Researcher: The target is SpoIIID, a sporulation transcriptional regulator from Bacillota: MQNYIRKRAVRIAQHIIQTTDTVRQTAEVFGISKSTVHKDVSERLPRINKQLAEEVKQVLDKNKAERHLRGGEATRQKYAHYTSSQLQTNSNSFK

The starting design is an 82-residue minibinder: PPPLNMEKTLTIEVEGKTATVFAKRDGDEVKIILEIEGDRAVFFGVIYEGELELEFVSGNQPDEVSDNMDAIAADIYKALQQ

The predicted pose of the binder on its target:
């Protein structure tokens, strides 16, 4: 059991570093809860590989900072995902 | 001592909806089949540090299940302790 948890925590960390995914996006990819992702990277990973844990933390801290700066843009990106074809026809709406 | 190999069927509520759970425990590993409103989801569970943690394996996982995985895991774990 500890080997499974250790391997999962490392896989999660490698995914986050490679993709810059958020905790929520990572949870969806791995089919686990956000709480489990958080425990793996914040509590378990430092016991396994402290340098890898620090690298993951830097990515997640950057994601938090960018979300706060782009609160309005995050809302627009949700709509852009649903209306990306419309955005192509409107080509960089000047509003 | 009771064996850690057991099967349980239980009913839980997820956002006011009834889910049927079949759980088969083998030591610290649990195979879980959850059925809710015609959807069927298969999970792998790991018991670690006094908690059950779920991983989706296959099937159809509706949003009310994925959004409440921690609560669902806690309910299943409580049933497995009995």
């Amino acid at each position: 059991m500890q080997n499974y948890i250790r391997k999962r925590a490392v896989r999660i960390a490698q995914h986050i570093i490679q993709t810059t995914d958020t905790v929520r996006q990572t949870a969806e990819v791995f089919g686990i809860s956000k709480s489990t992702v958080h425990k793996d990277v914040s509590e378990r990973l430092p016991r396994i590989n402290k340098q890898l844990a620090e690298e993951v933390k830097q990515v997640l801290d950057k994601n938090k900072a960018e979300r706060h700066l782009r609160g309005g843009e995050a809302t627009r990106q949700k709509y852009a995902h649903y209306t990306s074809s419309q955005l192509q026809t409107n080509s960089n709406s000047f509003k | 001592p009771p064996p850690l190999n057991m099967e349980k069927t239980l009913t839980i509520e997820v956002e006011g909806k009834t889910a049927t759970v079949f759980a088969k425990r083998d030591g610290d590993e649990v195979k879980i089949i959850l059925e809710i409103e015609g959807d069927r989801a298969v999970f792998f569970g790991v018991i670690y540090e006094g908690e059950l943690e779920l991983e989706f394996v296959s099937g159809n996982q509706p949003d009310e299940v994925s959004d409440n995985m921690d609560a669902i895991a806690a309910d299943i774990y409580k049933a497995l302790q009995q």

How does it sit on the target?

Modeller: Every structure and every effect on binding here is a model's prediction, untested by any assay. The binder mainly uses its fourth and fifth strands. On the fourth, F44 and V46 lie against target Y4, with V46 also reaching I5, while Y48 covers target M1, Q2, I5 and R44. Binder E49, in the next loop, forms a salt bridge with target R47.

On the fifth strand, E51 pairs with target K39, and E53 with target R8 and R44, though close to the like-charged D40. E55 hydrogen bonds to target Y4 and touches I32, and F56 makes a backbone-to-backbone hydrogen bond with target G31. From the binder's helix, M69 meets target I32 and S33, and D70 hydrogen bonds to that serine.

Researcher: Does E to Y at position 53 make this a better binder?

Modeller: No, it is predicted to be far worse. The glutamate bridges target R8 and R44, whereas the mutant has no reliable placement on the target. A bulky, neutral ring probably cannot replace a negative charge between arginines.

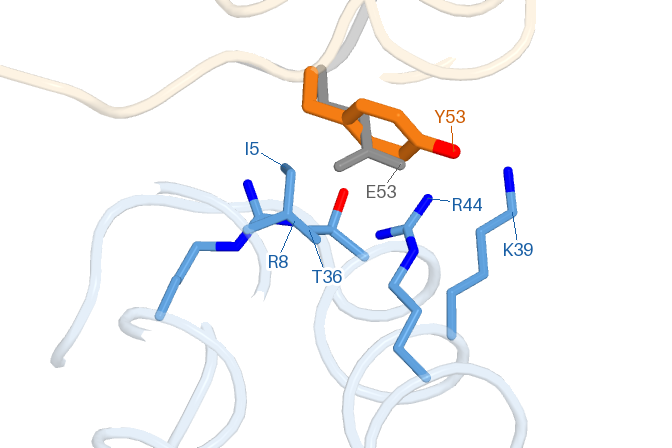
E to Y at position 53, overlaid on the parent pose near target R8 and R44, with the old side chain gray, the new one orange and target residues blue. Only one of the repeated predictions is pictured each time, with dashes for its possible hydrogen bonds; only those that persist from model to model count as bonds in the text.

Researcher: Is F to Y at position 44 a gain or a loss for binding?

Modeller: A large predicted loss. Either ring rests against target Y4, and elsewhere binder E49 loses its salt bridge to target R47. The added hydroxyl may suit this nonpolar contact poorly, but the contacts don't explain so large a drop.

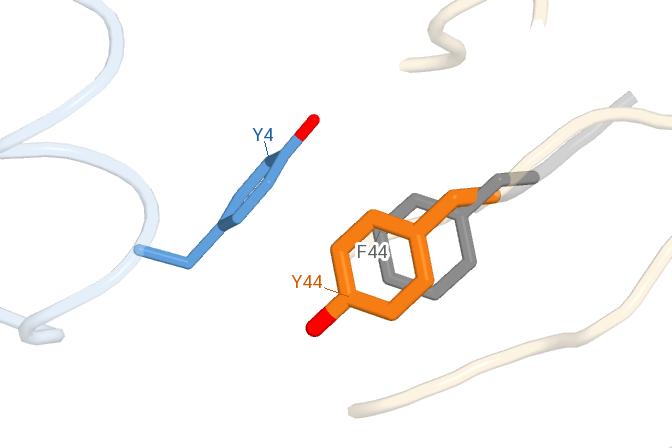
F to Y at position 44, beside target Y4.

Researcher: Would E to K at position 53, L to I at 54 and M to Q at 69 together disrupt binding?

Modeller: Yes, severely, the model predicts. In the parent sequence, L54 grazes target G31 and I32, and M69 meets I32 and S33. The mutant finds no dependable pose. Lysine would bring positive charge to the arginines that E53 pairs with, a plausible cause, though the substitutions aren't separated.

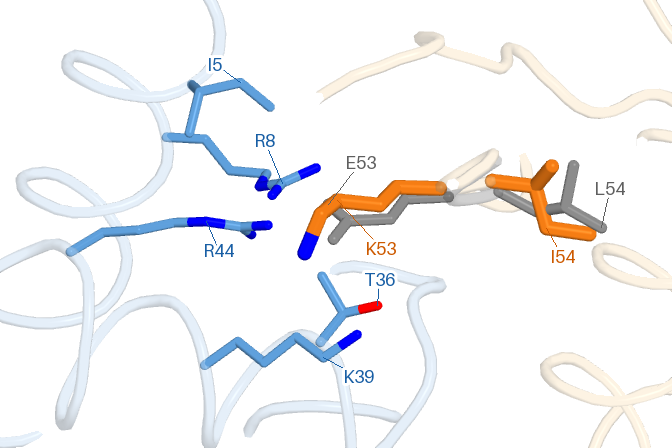
E to K at position 53 and L to I at 54, overlaid on the parent pose near target R8, K39 and R44.

Researcher: How does E to Y at position 55 fare against the parent sequence?

Modeller: It is predicted to fare far worse. The glutamate hydrogen bonds to target Y4 and touches I32; with tyrosine, the binder's placement becomes uncertain. The ring may be hard to fit there.

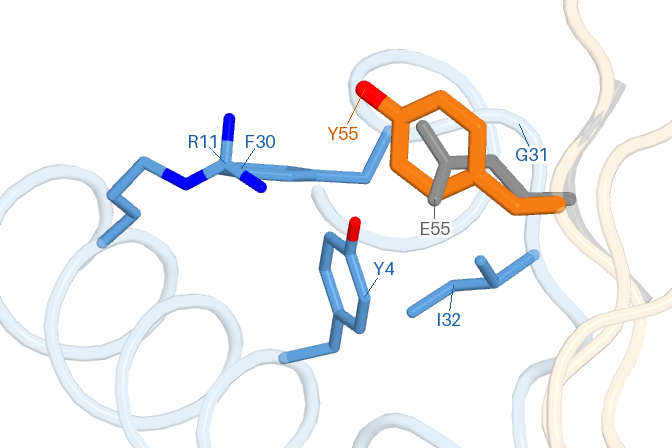
E to Y at position 55, with target Y4, R11 and I32.

Researcher: Does E to N at position 55 improve the binder?

Modeller: No, it comes out far worse in the prediction. Asparagine keeps the hydrogen bond to target Y4 and the contact with I32, lies against Y4 and adds a hydrogen bond to R8. Binder E49 loses its bridge to target R47, but the local contacts don't account for the result.

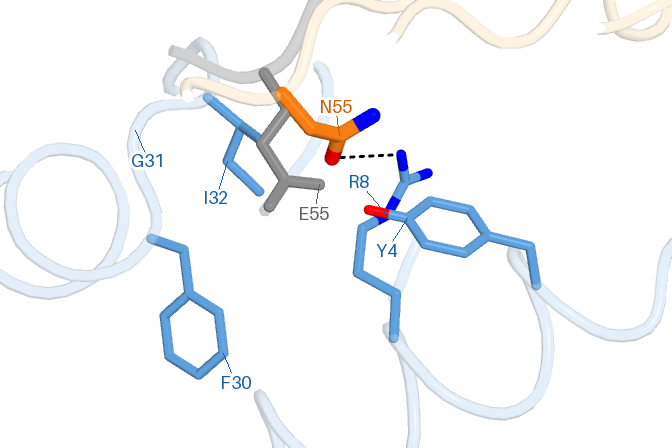
E to N at position 55, with target Y4, R8 and I32.

Researcher: Gain or loss for E to S at position 55?

Modeller: A predicted gain, so this mutant becomes the parent sequence. Serine keeps the hydrogen bond to target Y4 and gives up the contact with I32. Its hydroxyl seems sufficient for that bond, but since asparagine also makes it, the bond alone cannot explain the gain.

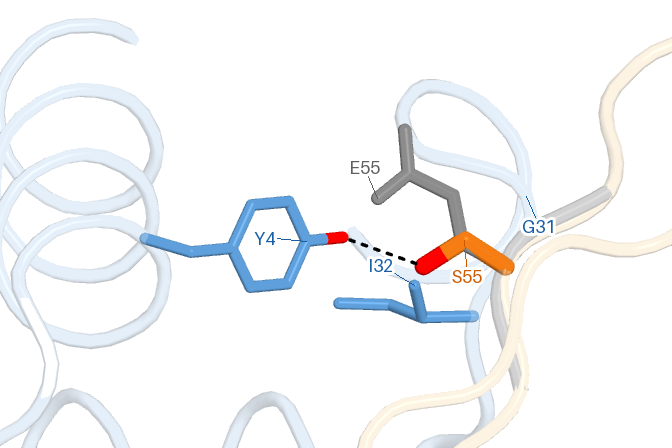
E to S at position 55, with the earlier binder overlaid on the new pose near target Y4 and I32.

Researcher: Would D to P at position 28, E to Q at 53 and S to F at 55 disrupt binding?

Modeller: Yes, predicted binding suffers badly, and the binder sits differently. Its loop residue 28 loses a faint contact with target Q2. Q53 merely brushes target K7 instead of bridging R8 and R44, and F55 lies against target R11 instead of bonding to Y4. Losing the charge at 53 may contribute, but no substitution is isolated.

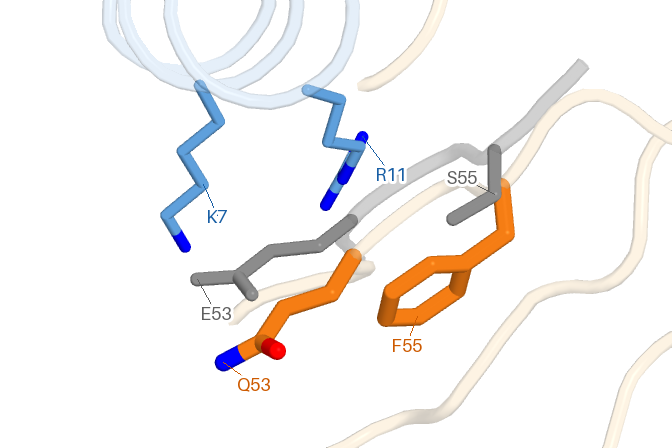
E to Q at position 53 and S to F at 55, with the earlier binder overlaid on the new pose near target K7 and R11.

Researcher: How does the mutant with F to L at position 44, V to A at 46 and E to D at 49 compare?

Modeller: It is expected to fare far worse. L44 no longer holds target Y4, and A46 keeps Y4 but loses I5. E49, which in this parent bridges target R44 and R47 while lying near E43, becomes an aspartate with no lasting contact. Binder S55 also loses its bond to target Y4. Every replacement is smaller, so together they may leave the interface underfilled.

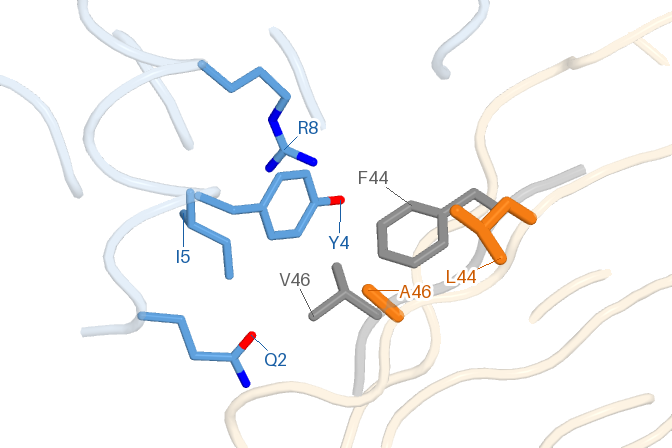
V to A at position 46 and F to L at 44, near target Y4 and I5.

Researcher: Do F to D at position 22, S to R at 55 and Q to R at 61 make a better binder?

Modeller: Yes, the model predicts so, and all three carry forward into the new parent sequence. R55 keeps the hydrogen bond to target Y4 and regains contact with I32, probably through its long aliphatic stem. In a binder loop, R61 lies against target G31 and hydrogen bonds to its backbone, where glutamine had no regular contact. Position 22, on the second strand, has no lasting target contact before or after. The credit belongs to the set.

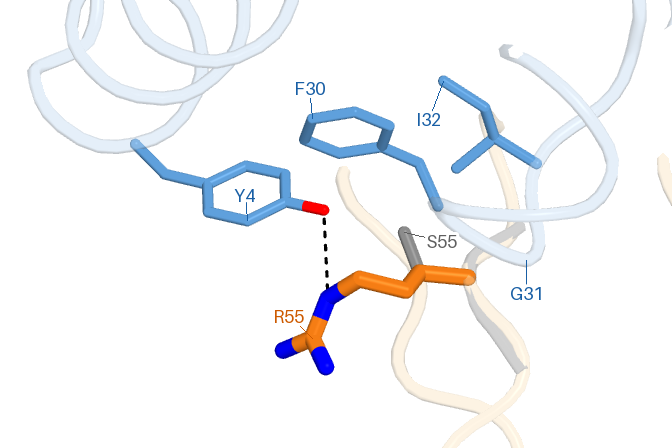
S to R at position 55, with target Y4, G31 and I32.

Researcher: Is F to E at position 56 a gain or a loss?

Modeller: A predicted loss. Both residues touch target G31 and make the same backbone hydrogen bond, so the contacts don't explain it. Perhaps the ring covers that spot, or supports the binder's strand, better than a carboxylate.

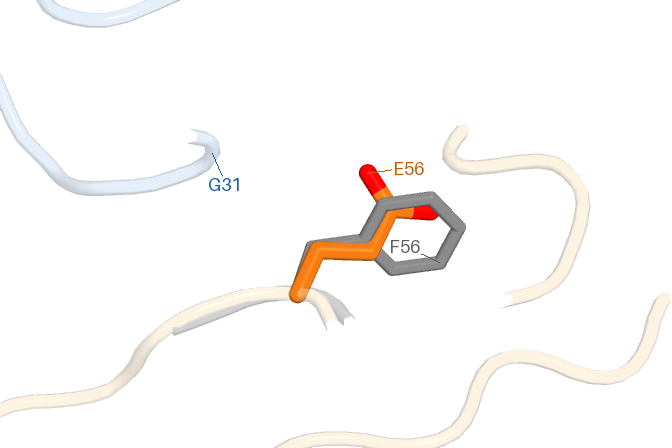
F to E at position 56, beside target G31.

Researcher: Would E to Y at position 53 disrupt binding in this newer parent sequence?

Modeller: Yes, the predicted disruption is again severe. The glutamate's bridges to target R8 and R44 give way to no trustworthy pose. The substitutions adopted since evidently don't compensate.

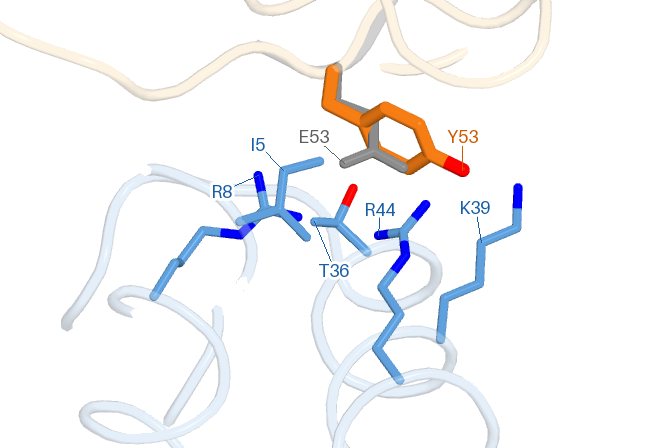
E to Y at position 53, overlaid on the current parent pose near target R8 and R44.

Researcher: How about E to Y at position 29, F to I at 44 and V to N at 46?

Modeller: That mutant fares far worse in the model, with no settled placement. Binder E29, on the third strand, has no regular target contact, but F44 and V46 both lie against target Y4. Removing a ring and adding a polar amide could spoil that nonpolar patch, though the individual effects are unknown.

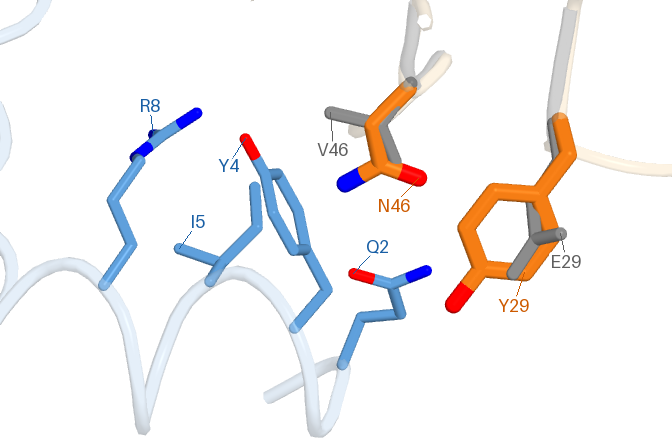
V to N at position 46 and E to Y at 29, overlaid on the parent pose with target Y4 and I5.

Researcher: Does E to L at position 53 make a better binder?

Modeller: No, a far worse one by prediction. Leucine cannot form the salt bridges to target R8 and R44, and the pose becomes unreliable. As it is smaller than tyrosine, the missing charge looks a likelier shared cause than bulk.

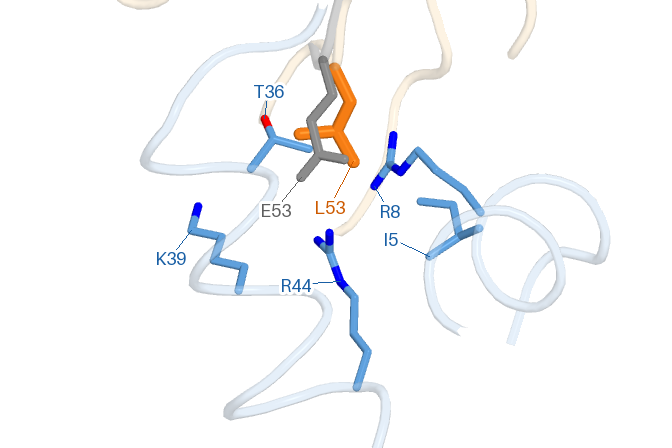
E to L at position 53, overlaid on the parent pose near target R8 and R44.

Researcher: Taken together, are E to Y at position 49, F to Y at 56 and D to R at 70 a gain or a loss?

Modeller: A large predicted loss, with no credible pose. In the parent sequence, E49 bridges target R44 and R47, F56 pairs with G31, and D70 hydrogen bonds to S33 and S35. Arginine is longer than aspartate and a poor acceptor for serine hydroxyls, but the blame cannot be assigned.

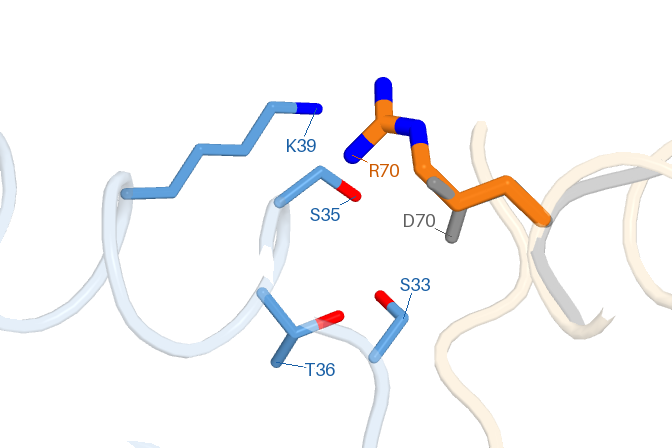
D to R at position 70, overlaid on the parent pose near target S33 and S35.

Researcher: Would R to M at position 61 disrupt binding?

Modeller: No, predicted binding looks about the same, and the parent sequence stays. Methionine loses the arginine's contact and hydrogen bond with target G31, suggesting that these add little.

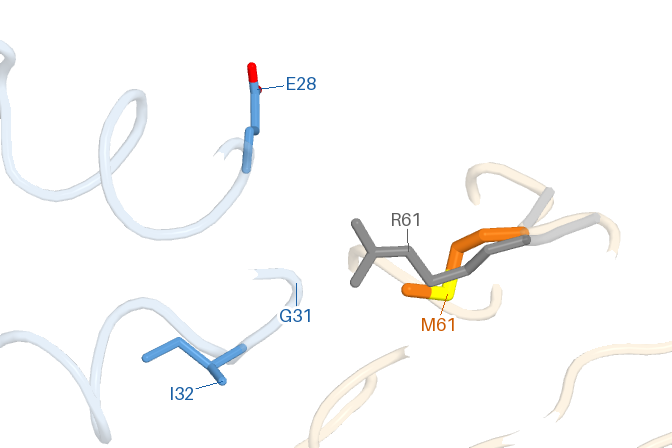
R to M at position 61, near target E28, G31 and I32.

Researcher: How does E to L at position 49 fare?

Modeller: About equally in the prediction, so the glutamate stays. Leucine makes no lasting contact, giving up the bridges to target R44 and R47 but also the proximity to negatively charged E43. These effects may offset each other. It also suggests that losing the R47 bridge is not enough to explain the earlier drops.

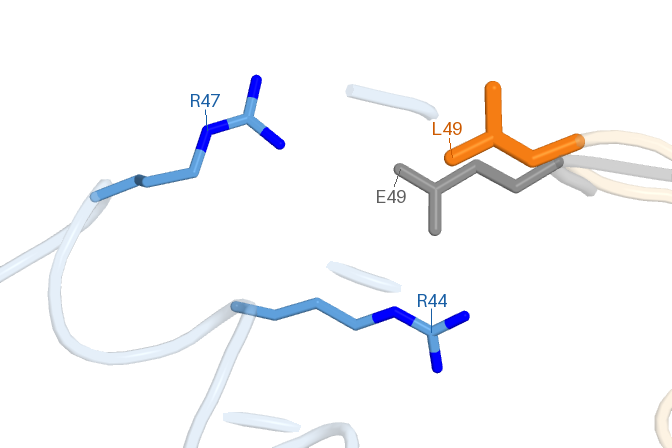
E to L at position 49, near target R44 and R47.

Researcher: Do F to Y at position 44, Y to L at 48 and R to H at 55 improve the binder?

Modeller: No, the prediction is far worse. Y44 slips off target Y4. L48 retains only target I5, losing M1, Q2 and R44. H55 still touches target I32, but hydrogen bonds to the backbone of F30 instead of Y4. Thinner coverage of the target's N-terminal end may be responsible; tyrosine at 44 also does badly alone in the starting design.

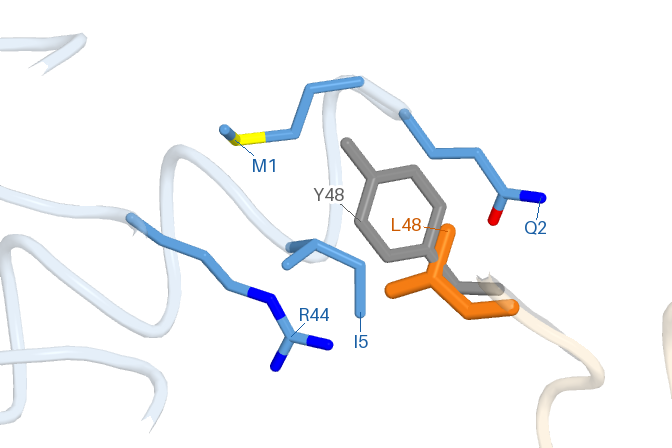
Y to L at position 48, with target M1, Q2, I5 and R44.

Researcher: Which design is best overall?

Modeller: The one carrying F to D at position 22, E to R at 55 and Q to R at 61. It is predicted to bind far better than the start, with a confidently modelled interface: PPPLNMEKTLTIEVEGKTATVDAKRDGDEVKIILEIEGDRAVFFGVIYEGELELRFVSGNRPDEVSDNMDAIAADIYKALQQ

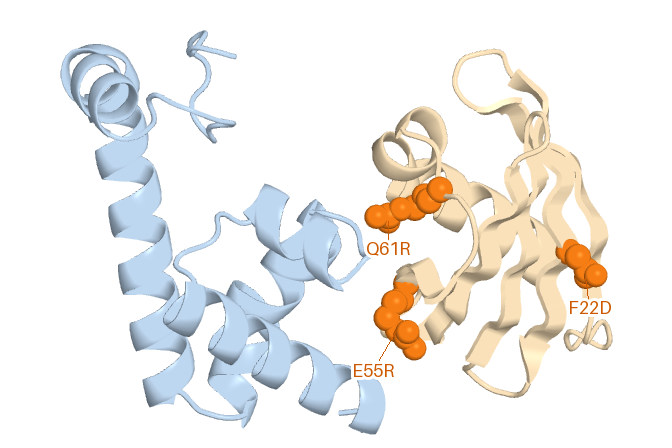
The final complex, with the target pale blue, the binder pale orange and the side chains that differ from the start as orange spheres.

Researcher: What does this target want from a binder?

Modeller: The predictions most clearly favor glutamate at binder position 53, between target R8 and R44; every mutant lacking it does far worse. They also favor phenylalanine at 44 against target Y4, without an added hydroxyl, and phenylalanine over glutamate at 56, beside target G31. At 55, the favored designs use serine or arginine to hydrogen bond to target Y4, while tyrosine and asparagine are best avoided.

Nonpolar V46, the broad ring of Y48, M69 by target I32 and D70 by the target serines seem worth keeping, though they change only alongside other substitutions. Binder E51 pairs with target K39 but is untested. Positions 49 and 61 tolerate leucine and methionine respectively, so their polar contacts appear dispensable. Above all, the predictions argue against removing the charge at 53 or thinning the nonpolar cover over target Y4.